The target is the N-terminal domain of fumarylacetoacetase from Paracoccus halophilus.

Target sequence: MANDPDMTGADASHDPTRRSWIKGADDAGGDFPIQNLPFGAFSVAGGPVHIGVAIGRQILDLTVLERQGLLRPGGDAEVFRSGILNPFMALPPRIWTGTRHRIADLLDRNNAPPARSQCRLRQAVGV

Starting binder: SKYDIARLAYKIGGVKPIKLAFIDPNPSELQKKYVIRVAKKVKKKTKDPEVKKEAENLIKLLR

Modelled complex:
Amino acid sequence: MANDPDMTGADASHDPTRRSWIKGADDAGGDFPIQNLPFGAFSVAGGPVHIGVAIGRQILDLTVLERQGLLRPGGDAEVFRSGILNPFMALPPRIWTGTRHRIADLLDRNNAPPARSQCRLRQAVGV
Amino acid sequence: SKYDIARLAYKIGGVKPIKLAFIDPNPSELQKKYVIRVAKKVKKKTKDPEVKKEAENLIKLLR
């Protein structure tokens, strides 16, 4: 019988005890703790539009993570490359959940994957 | 369906305004509270009437 991590961590992204290694993500009154993780399109001045996730006061660049192979929600097809969310949202809801779970694992201070240095972060300032 | 596909404009410093999408087919009560809090901030601060309407709809959906 093969072990399947998805069977053991289905709701882990919403676990209220999880904390992130992202500075400021767990501050009282903060809007974007590891339990929220909203998706969005963004660009840095002069650059292409990427897809990211808000975490603390930063944006985790999913377009880069997908290119690096750390996220593969569409398998061989890149779903964050086009700068809009439509390709990702066209995937089944189980894939949305699995993707959030994977992102939360990458951001969890207790899961110190070797890829922290590959997590491209963009500085965000509050509203 | 059972997911929430609301998009909110939310300015994050140093980058162009980002439209946030809450994409979760089965959100927890804790996640709903954070999303509602963000939507209320957006509703209060936005100058875009479409963004304001989207924020209001998201709040109603999650309550």
């Amino acid at each position: 019988m093969a072990n399947d991590p998805d069977m053991t961590g289905a709701d882990a992204s919403h676990d209220p005890t999880r904390r992130s290694w992202i500075k400021g993500a767990d501050d009282a009154g903060g809007d974007f703790p590891i339990q929220n993780l909203p998706f969005g399109a963004f660009s840095v001045a002069g650059g292409p539009v990427h897809i990211g996730v808000a975490i603390g006061r930063q944006i985790l660049d999913l377009t880069v993570l997908e290119r690096q192979g750390l996220l593969r929600p569409g398998g061989d097809a890149e779903v964050f490359r086009s700068g809009i969310l439509n390709p990702f949202m066209a995937l089944p809801p189980r894939i949305w959940t699995g993707t959030r779970h994977r992102i939360a694992d990458l951001l969890d201070r207790n899961n110190a994957p070797p890829a922290r240095s590959q997590c491209r972060l963009r500085q965000a300032v509050g509203v | 369906s059972k997911y929430d596909i609301a998009r909110l404009a939310y300015k994050i410093g140093g980058v162009k305004p980002i439209k946030l999408a809450f994409i979760d087919p089965n959100p927890s009560e804790l996640q709903k509270k954070y999303v509602i809090r963000v939507a209320k901030k957006v509703k209060k601060k936005t100058k875009d009437p479409e963004v304001k309407k989207e924020a209001e709809n998201l709040i109603k959906l999650l309550r």

All structures and outcomes here are computed predictions, not measurements.

Round 1. If the binder takes p.Arg7Ile, p.Gly13Ser and p.Lys41Glu, the complex is predicted to form less readily. The variant has no reliable pose, so only the old contacts offer clues. Arg7, on the first strand, grazes target Asn86, and the loop residue Gly13 makes a backbone hydrogen bond with target Val125. Lys41, on the first helix, forms a salt bridge with target Asp31, which a glutamate would probably repel.

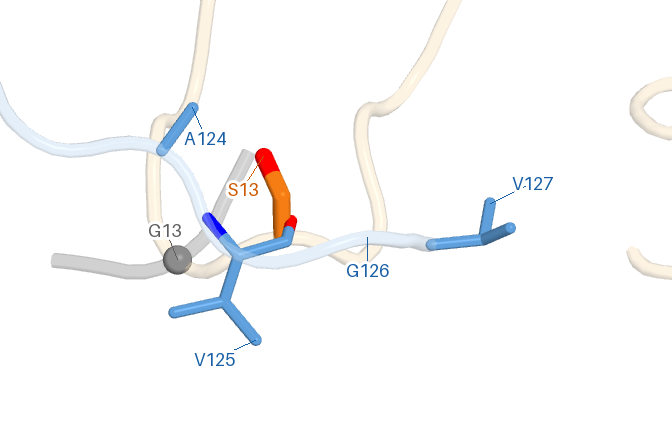
p.Gly13Ser laid onto the earlier pose near target Ala124 to Val127, with the old side chain gray, the new one orange and target residues blue. Dashes in these pictures mark polar contacts in a single prediction; the text goes by what most predictions agree on, which may be fewer bonds.

Round 2. Relative to the baseline, p.Ile5Val, p.Lys11Tyr and p.Pro25Met make the predicted interaction weaker. Again the pose is uncertain. In the baseline, Ile5 has no steady partner and Lys11 only brushes target Val125 to Val127. Pro25 rests on target Pro93, and methionine may loosen this binder loop.

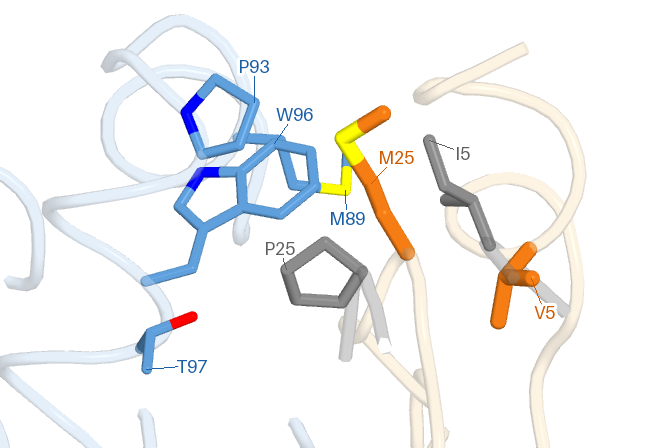
p.Pro25Met and p.Ile5Val with target Met89, Pro93, Trp96 and Thr97.

Round 3. With p.Ile12Val and p.Pro17Phe included, the binder is expected to outbind the baseline. Pro17, on the second strand, has no steady contact, whereas Phe17 lies against target Gly40, Phe42, Ala54 and Ile59. Position 12, on the first strand, moves from target Ile59 and Ala124 to Phe32 and Arg57. Binder Ile18 gains a backbone hydrogen bond with target Ala41. Filling a hydrophobic patch and removing a proline that hinders strand pairing are both plausible causes. The pair carries forward.

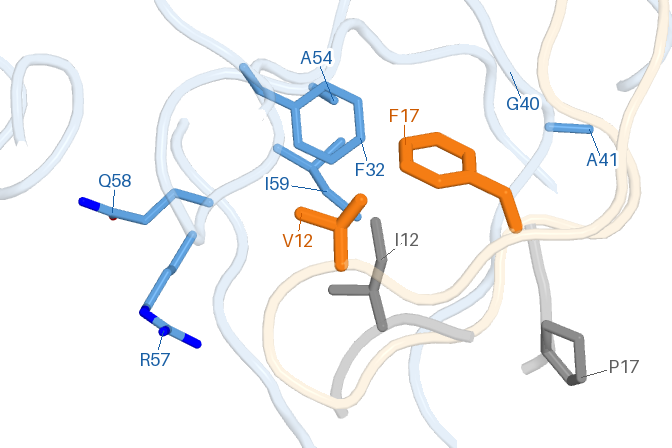
p.Ile12Val and p.Pro17Phe with target Phe32, Gly40, Ala54, Arg57 and Ile59.

Round 4. Given p.Phe22Asn and p.Lys41Glu, the model expects diminished binding. In the loop after the second strand, Asn22 keeps phenylalanine's contact with target Pro38 and adds a hydrogen bond to Asn36. Glu41 loses touch with target Asp31, and the missing salt bridge may outweigh the new bond.

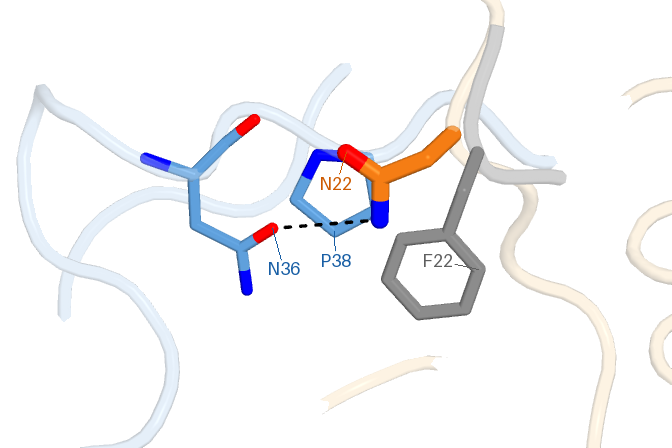
p.Phe22Asn with target Asn36 and Pro38.

Round 5. The variant with p.Ile5Leu, p.Phe22Ile and p.Pro25Ser is predicted to bind less well. Among these loop positions, Ile22 still meets target Pro38, but Leu5 gives up the contact that Ile5 now makes with target Met89. Ser25 only skims target Pro93 and Trp96, where proline sits snugly, and binder Asp24 loses its hydrogen bond to target His14. Reduced nonpolar contact is a likely cost.

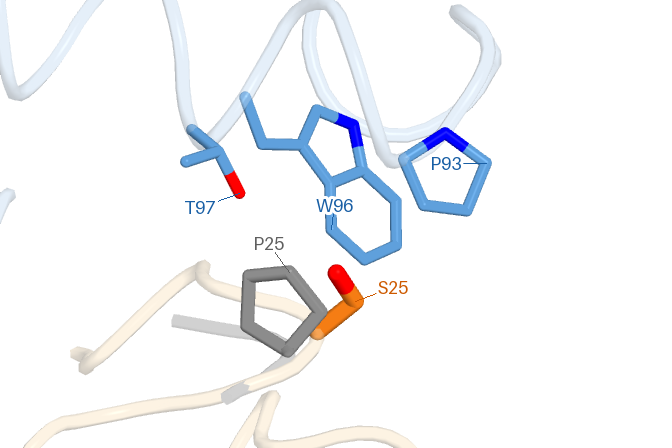
p.Pro25Ser with target Pro93, Trp96 and Thr97.

Round 6. Predicted affinity for p.Tyr10Ser, p.Gly14Pro and p.Tyr34Phe together is compromised. On the first strand, Tyr10 hydrogen-bonds to target Asp31 and leans on Phe32, while the short serine does neither. Position 14 stays marginal to the interface, though proline may strain its loop. On the first helix, Phe34 keeps tyrosine's contacts with target Pro33 and Asn36.

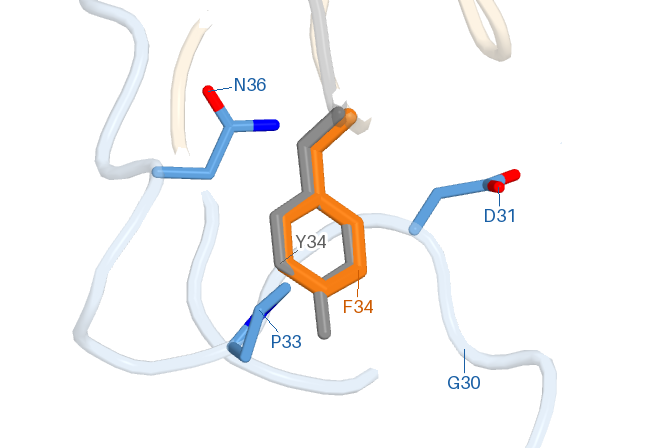
p.Tyr34Phe with target Gly30, Asp31, Pro33 and Asn36.

Round 7. If the binder takes p.Phe17Leu and p.Tyr34Arg, the modelled complex forms less readily. Leu17 hardly reaches the patch around target Phe42 and Ile59 that phenylalanine covers, suggesting that it needs a large, flat side chain. Arg34 keeps target Pro33 but loses Asn36.

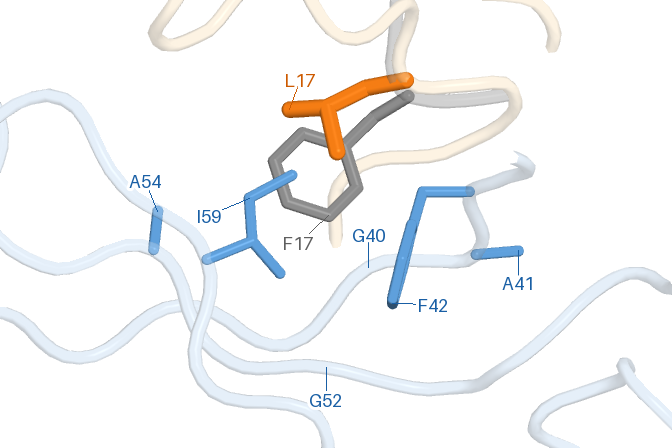
p.Phe17Leu with target Gly40, Phe42, Ala54 and Ile59.

Round 8. Against the baseline, p.Gly14Asp, p.Leu20Arg and p.Leu30Phe make the predicted interaction far weaker. No dependable pose emerges. In the baseline, Leu20 on the second strand sits against target Phe32 and Pro38, nonpolar surroundings that probably suit arginine poorly. Leu30, on the first helix, meets target Pro16 and Gln35, where a ring might crowd, and Gly14 is peripheral.

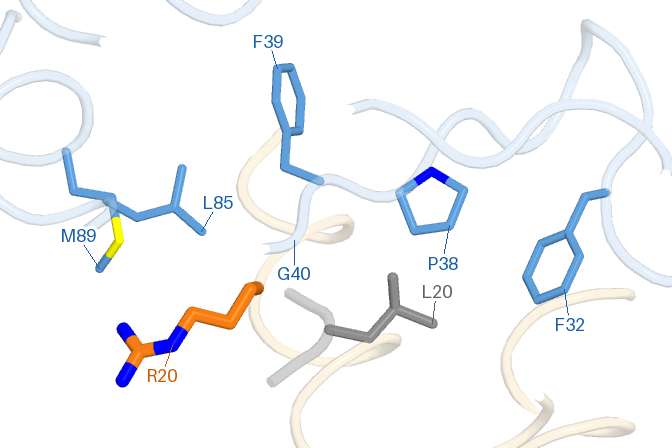
p.Leu20Arg laid onto the earlier pose, with target Phe32, Pro38, Phe39 and Leu85.

Round 9. With p.Asp4Gln, p.Tyr10Asn and p.Lys19Leu, the binder is expected to track the baseline closely, and the baseline stays. Position 4, near the N-terminus, loses only a faint touch on target Trp96. On the second strand, Leu19 keeps lysine's backbone bond with target Ala41. Asn10 loses target Asp31 and Phe32, so tyrosine is either dispensable here or offset by new contacts from binder Val15 and Ile18 to target Arg57 and Phe42, respectively.

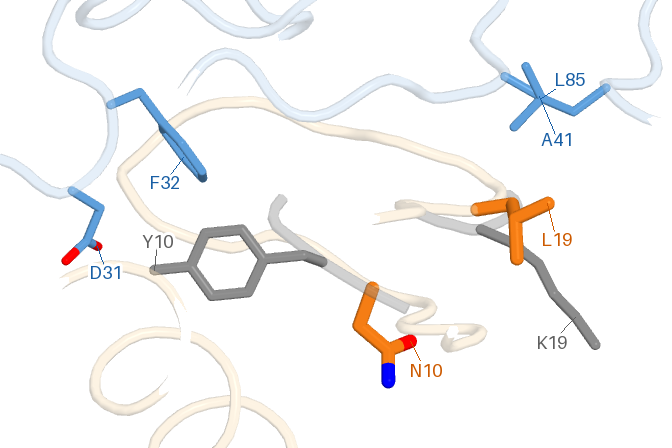
p.Lys19Leu and p.Tyr10Asn with target Asp31, Phe32, Ala41 and Leu85.

Round 10. Given p.Tyr10Val, p.Phe22Asn and p.Asp24Pro, the model expects greatly diminished binding. The pose is unresolved. Valine cannot make Tyr10's hydrogen bond, and asparagine offers target Pro38 less nonpolar surface than Phe22. Proline forfeits Asp24's hydrogen bond to target His14 and salt bridge with Arg100, and may distort the loop by sitting next to binder Pro25.

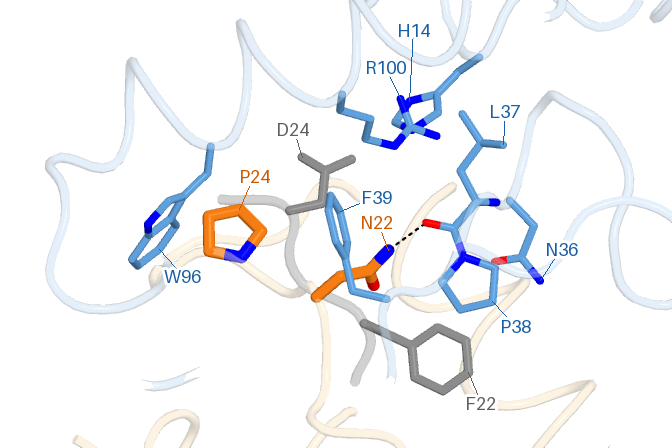
p.Phe22Asn and p.Asp24Pro with target His14, Asn36, Pro38 and Arg100.

Round 11. In predicted binding, the variant with p.Phe22Leu and p.Val38Ile is essentially unchanged, and it is not kept. Leu22 lets go of target Pro38, while Ile38 on the first helix covers target Asp31 and Phe32 as valine does. Binder Gly13 gains a backbone bond with target Arg57, which may balance the loss.

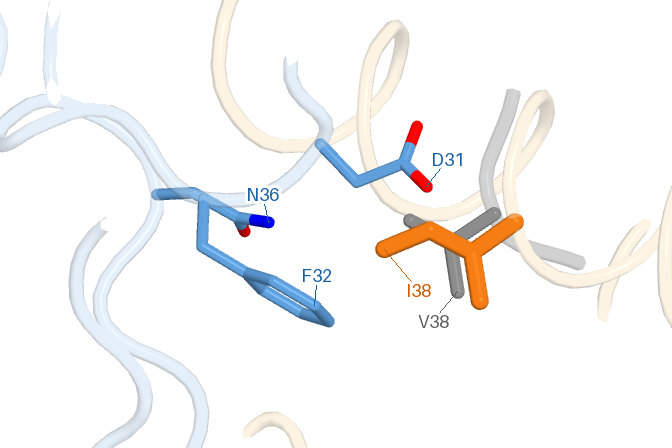
p.Val38Ile with target Asp31, Phe32 and Asn36.

Round 12. Predicted affinity for p.Ile23Leu with p.Tyr34Leu is improved. In the loop, Leu23 stays among target Phe39, Phe88, Met89 and Trp96, dropping isoleucine's contact with Leu85. Leu34 keeps target Pro33 and Asn36. The local contacts do not explain the gain, though the binder may seat better overall, since its Phe17 now reaches target Gly52 and its Gly13 backbone bonds with target Arg57. Both leucines carry forward.

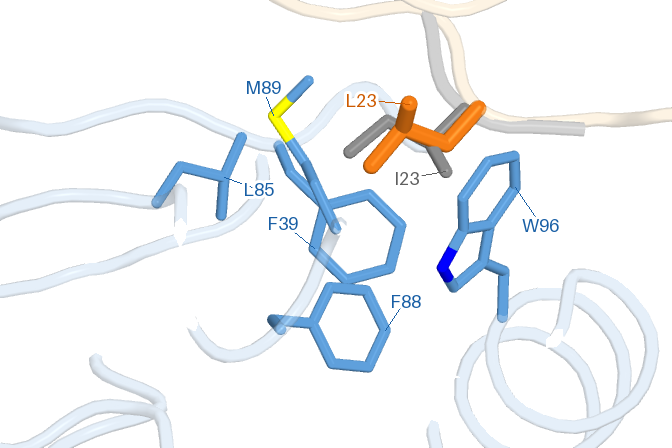
p.Ile23Leu with target Phe39, Leu85, Phe88, Met89 and Trp96.

Round 13. If the binder takes p.Val15Asn and p.Leu23Val, the complex is predicted to form less readily. Val15, on the second strand, nestles against target Phe42, Val44 and Ile59, which the polar asparagine abandons. Val23 keeps target Phe39 and Trp96 but seems too short for Phe88 and Met89. Binder Val12 also loses target Ala54, Gln58 and Ile59.

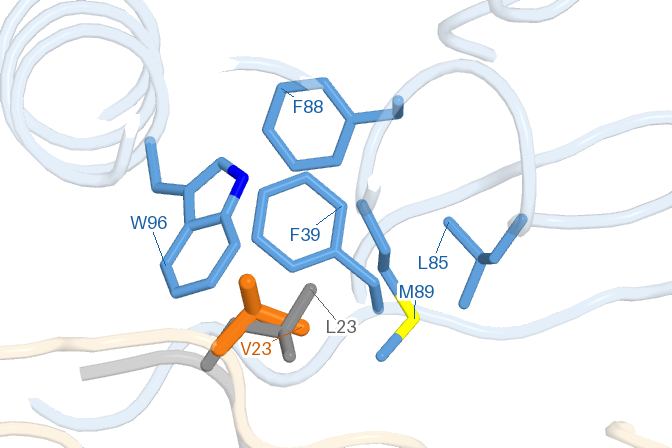
p.Leu23Val with target Phe39, Phe88, Met89 and Trp96.

Round 14. Relative to the baseline, p.Tyr10Phe, p.Val12Lys and p.Leu30Glu weaken the predicted interaction. Lys12 leaves valine's site around target Phe32, Ala54, Arg57 and Ile59 for Val125, perhaps because a positive charge fits badly among nonpolar groups and beside an arginine. Phe10, lacking the hydroxyl, shifts from target Asp31 and Phe32 to Ala124 through Gly126. Glu30 loses target Pro16 and Gln35.

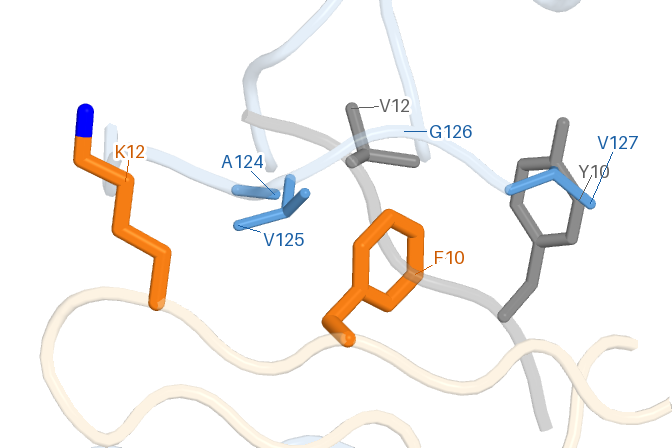
p.Val12Lys and p.Tyr10Phe near target Ala124 to Val127, with the old binder laid onto the new pose.

Round 15. With p.Lys19Ile, p.Asp24Leu and p.Leu61Glu, the binder is expected to outbind the baseline. Lys19 only skirts target Phe39 to Ala41 in the baseline, whereas Ile19 settles on Phe32 and Pro38. Binder Leu20 gains a backbone bond with target Phe39, so the strand-favoring isoleucine may help the pairing. Leu24 trades the salt bridge with target Arg100 for nonpolar contact with the same residue. Position 61, on the second helix, has no steady partner before or after. All three carry forward.

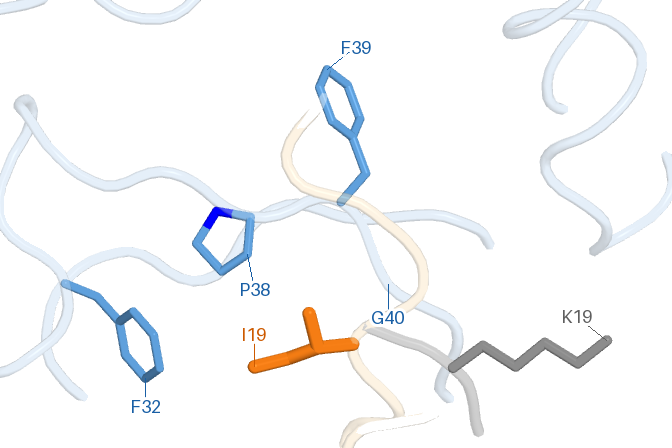
p.Lys19Ile with target Phe32, Pro38, Phe39 and Gly40.

Round 16. Given p.Asp4Leu, p.Val12Ile and p.Glu54Asn, the model expects greatly improved binding. Ile12 keeps valine's contacts with target Arg57, Gln58 and Ile59 and regains Phe32 and Ala54, which slipped away in round 15. Its extra carbon may fill the site better in the present pose, although the opposite swap accompanied the gain in round 3. Positions 4 and 54, the latter on the second helix, make no steady target contact before or after, but indirect effects remain possible. All three are kept.

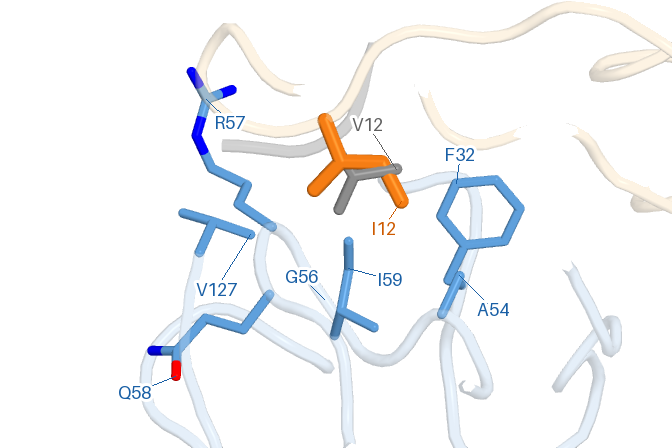
p.Val12Ile with target Phe32, Ala54, Arg57, Gln58 and Ile59.

The round 16 design is the best overall, with a confidently modelled interface and predicted binding far better than that of the starting binder.

Final binder: SKYLIARLAYKIGGVKFIILAFLLPNPSELQKKLVIRVAKKVKKKTKDPEVKKNAENLIKELR

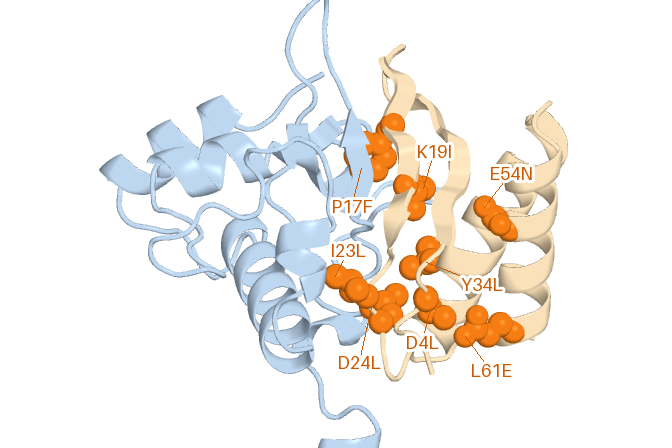
The final complex, with the target pale blue, the binder pale orange and side chains that differ from the start as orange spheres.

For this target, the predictions favor a binder strand that pairs with the backbone of target Phe39 and Ala41, flanked by nonpolar side chains. On the binder, that means a branched aliphatic residue at 12 beside target Ala54 and Ile59, valine at 15 and a large aromatic at 17 near target Phe42, and isoleucine and leucine at 19 and 20. Leucine at 23 suits the pocket of target Phe39, Phe88, Met89 and Trp96, and leucine can replace the acid at 24. Along the first helix, they favor leucines at 30 and 34 and a positive charge facing target Asp31, which binder Arg37 and Lys41 supply, helped by a hydrogen bond from Tyr10.

They disfavor glutamate at 41, charged residues at 12, 20 or 30, asparagine at 15, smaller side chains at 17 or 23, and replacing Pro25. Every round combines changes, so each of these preferences remains an inference.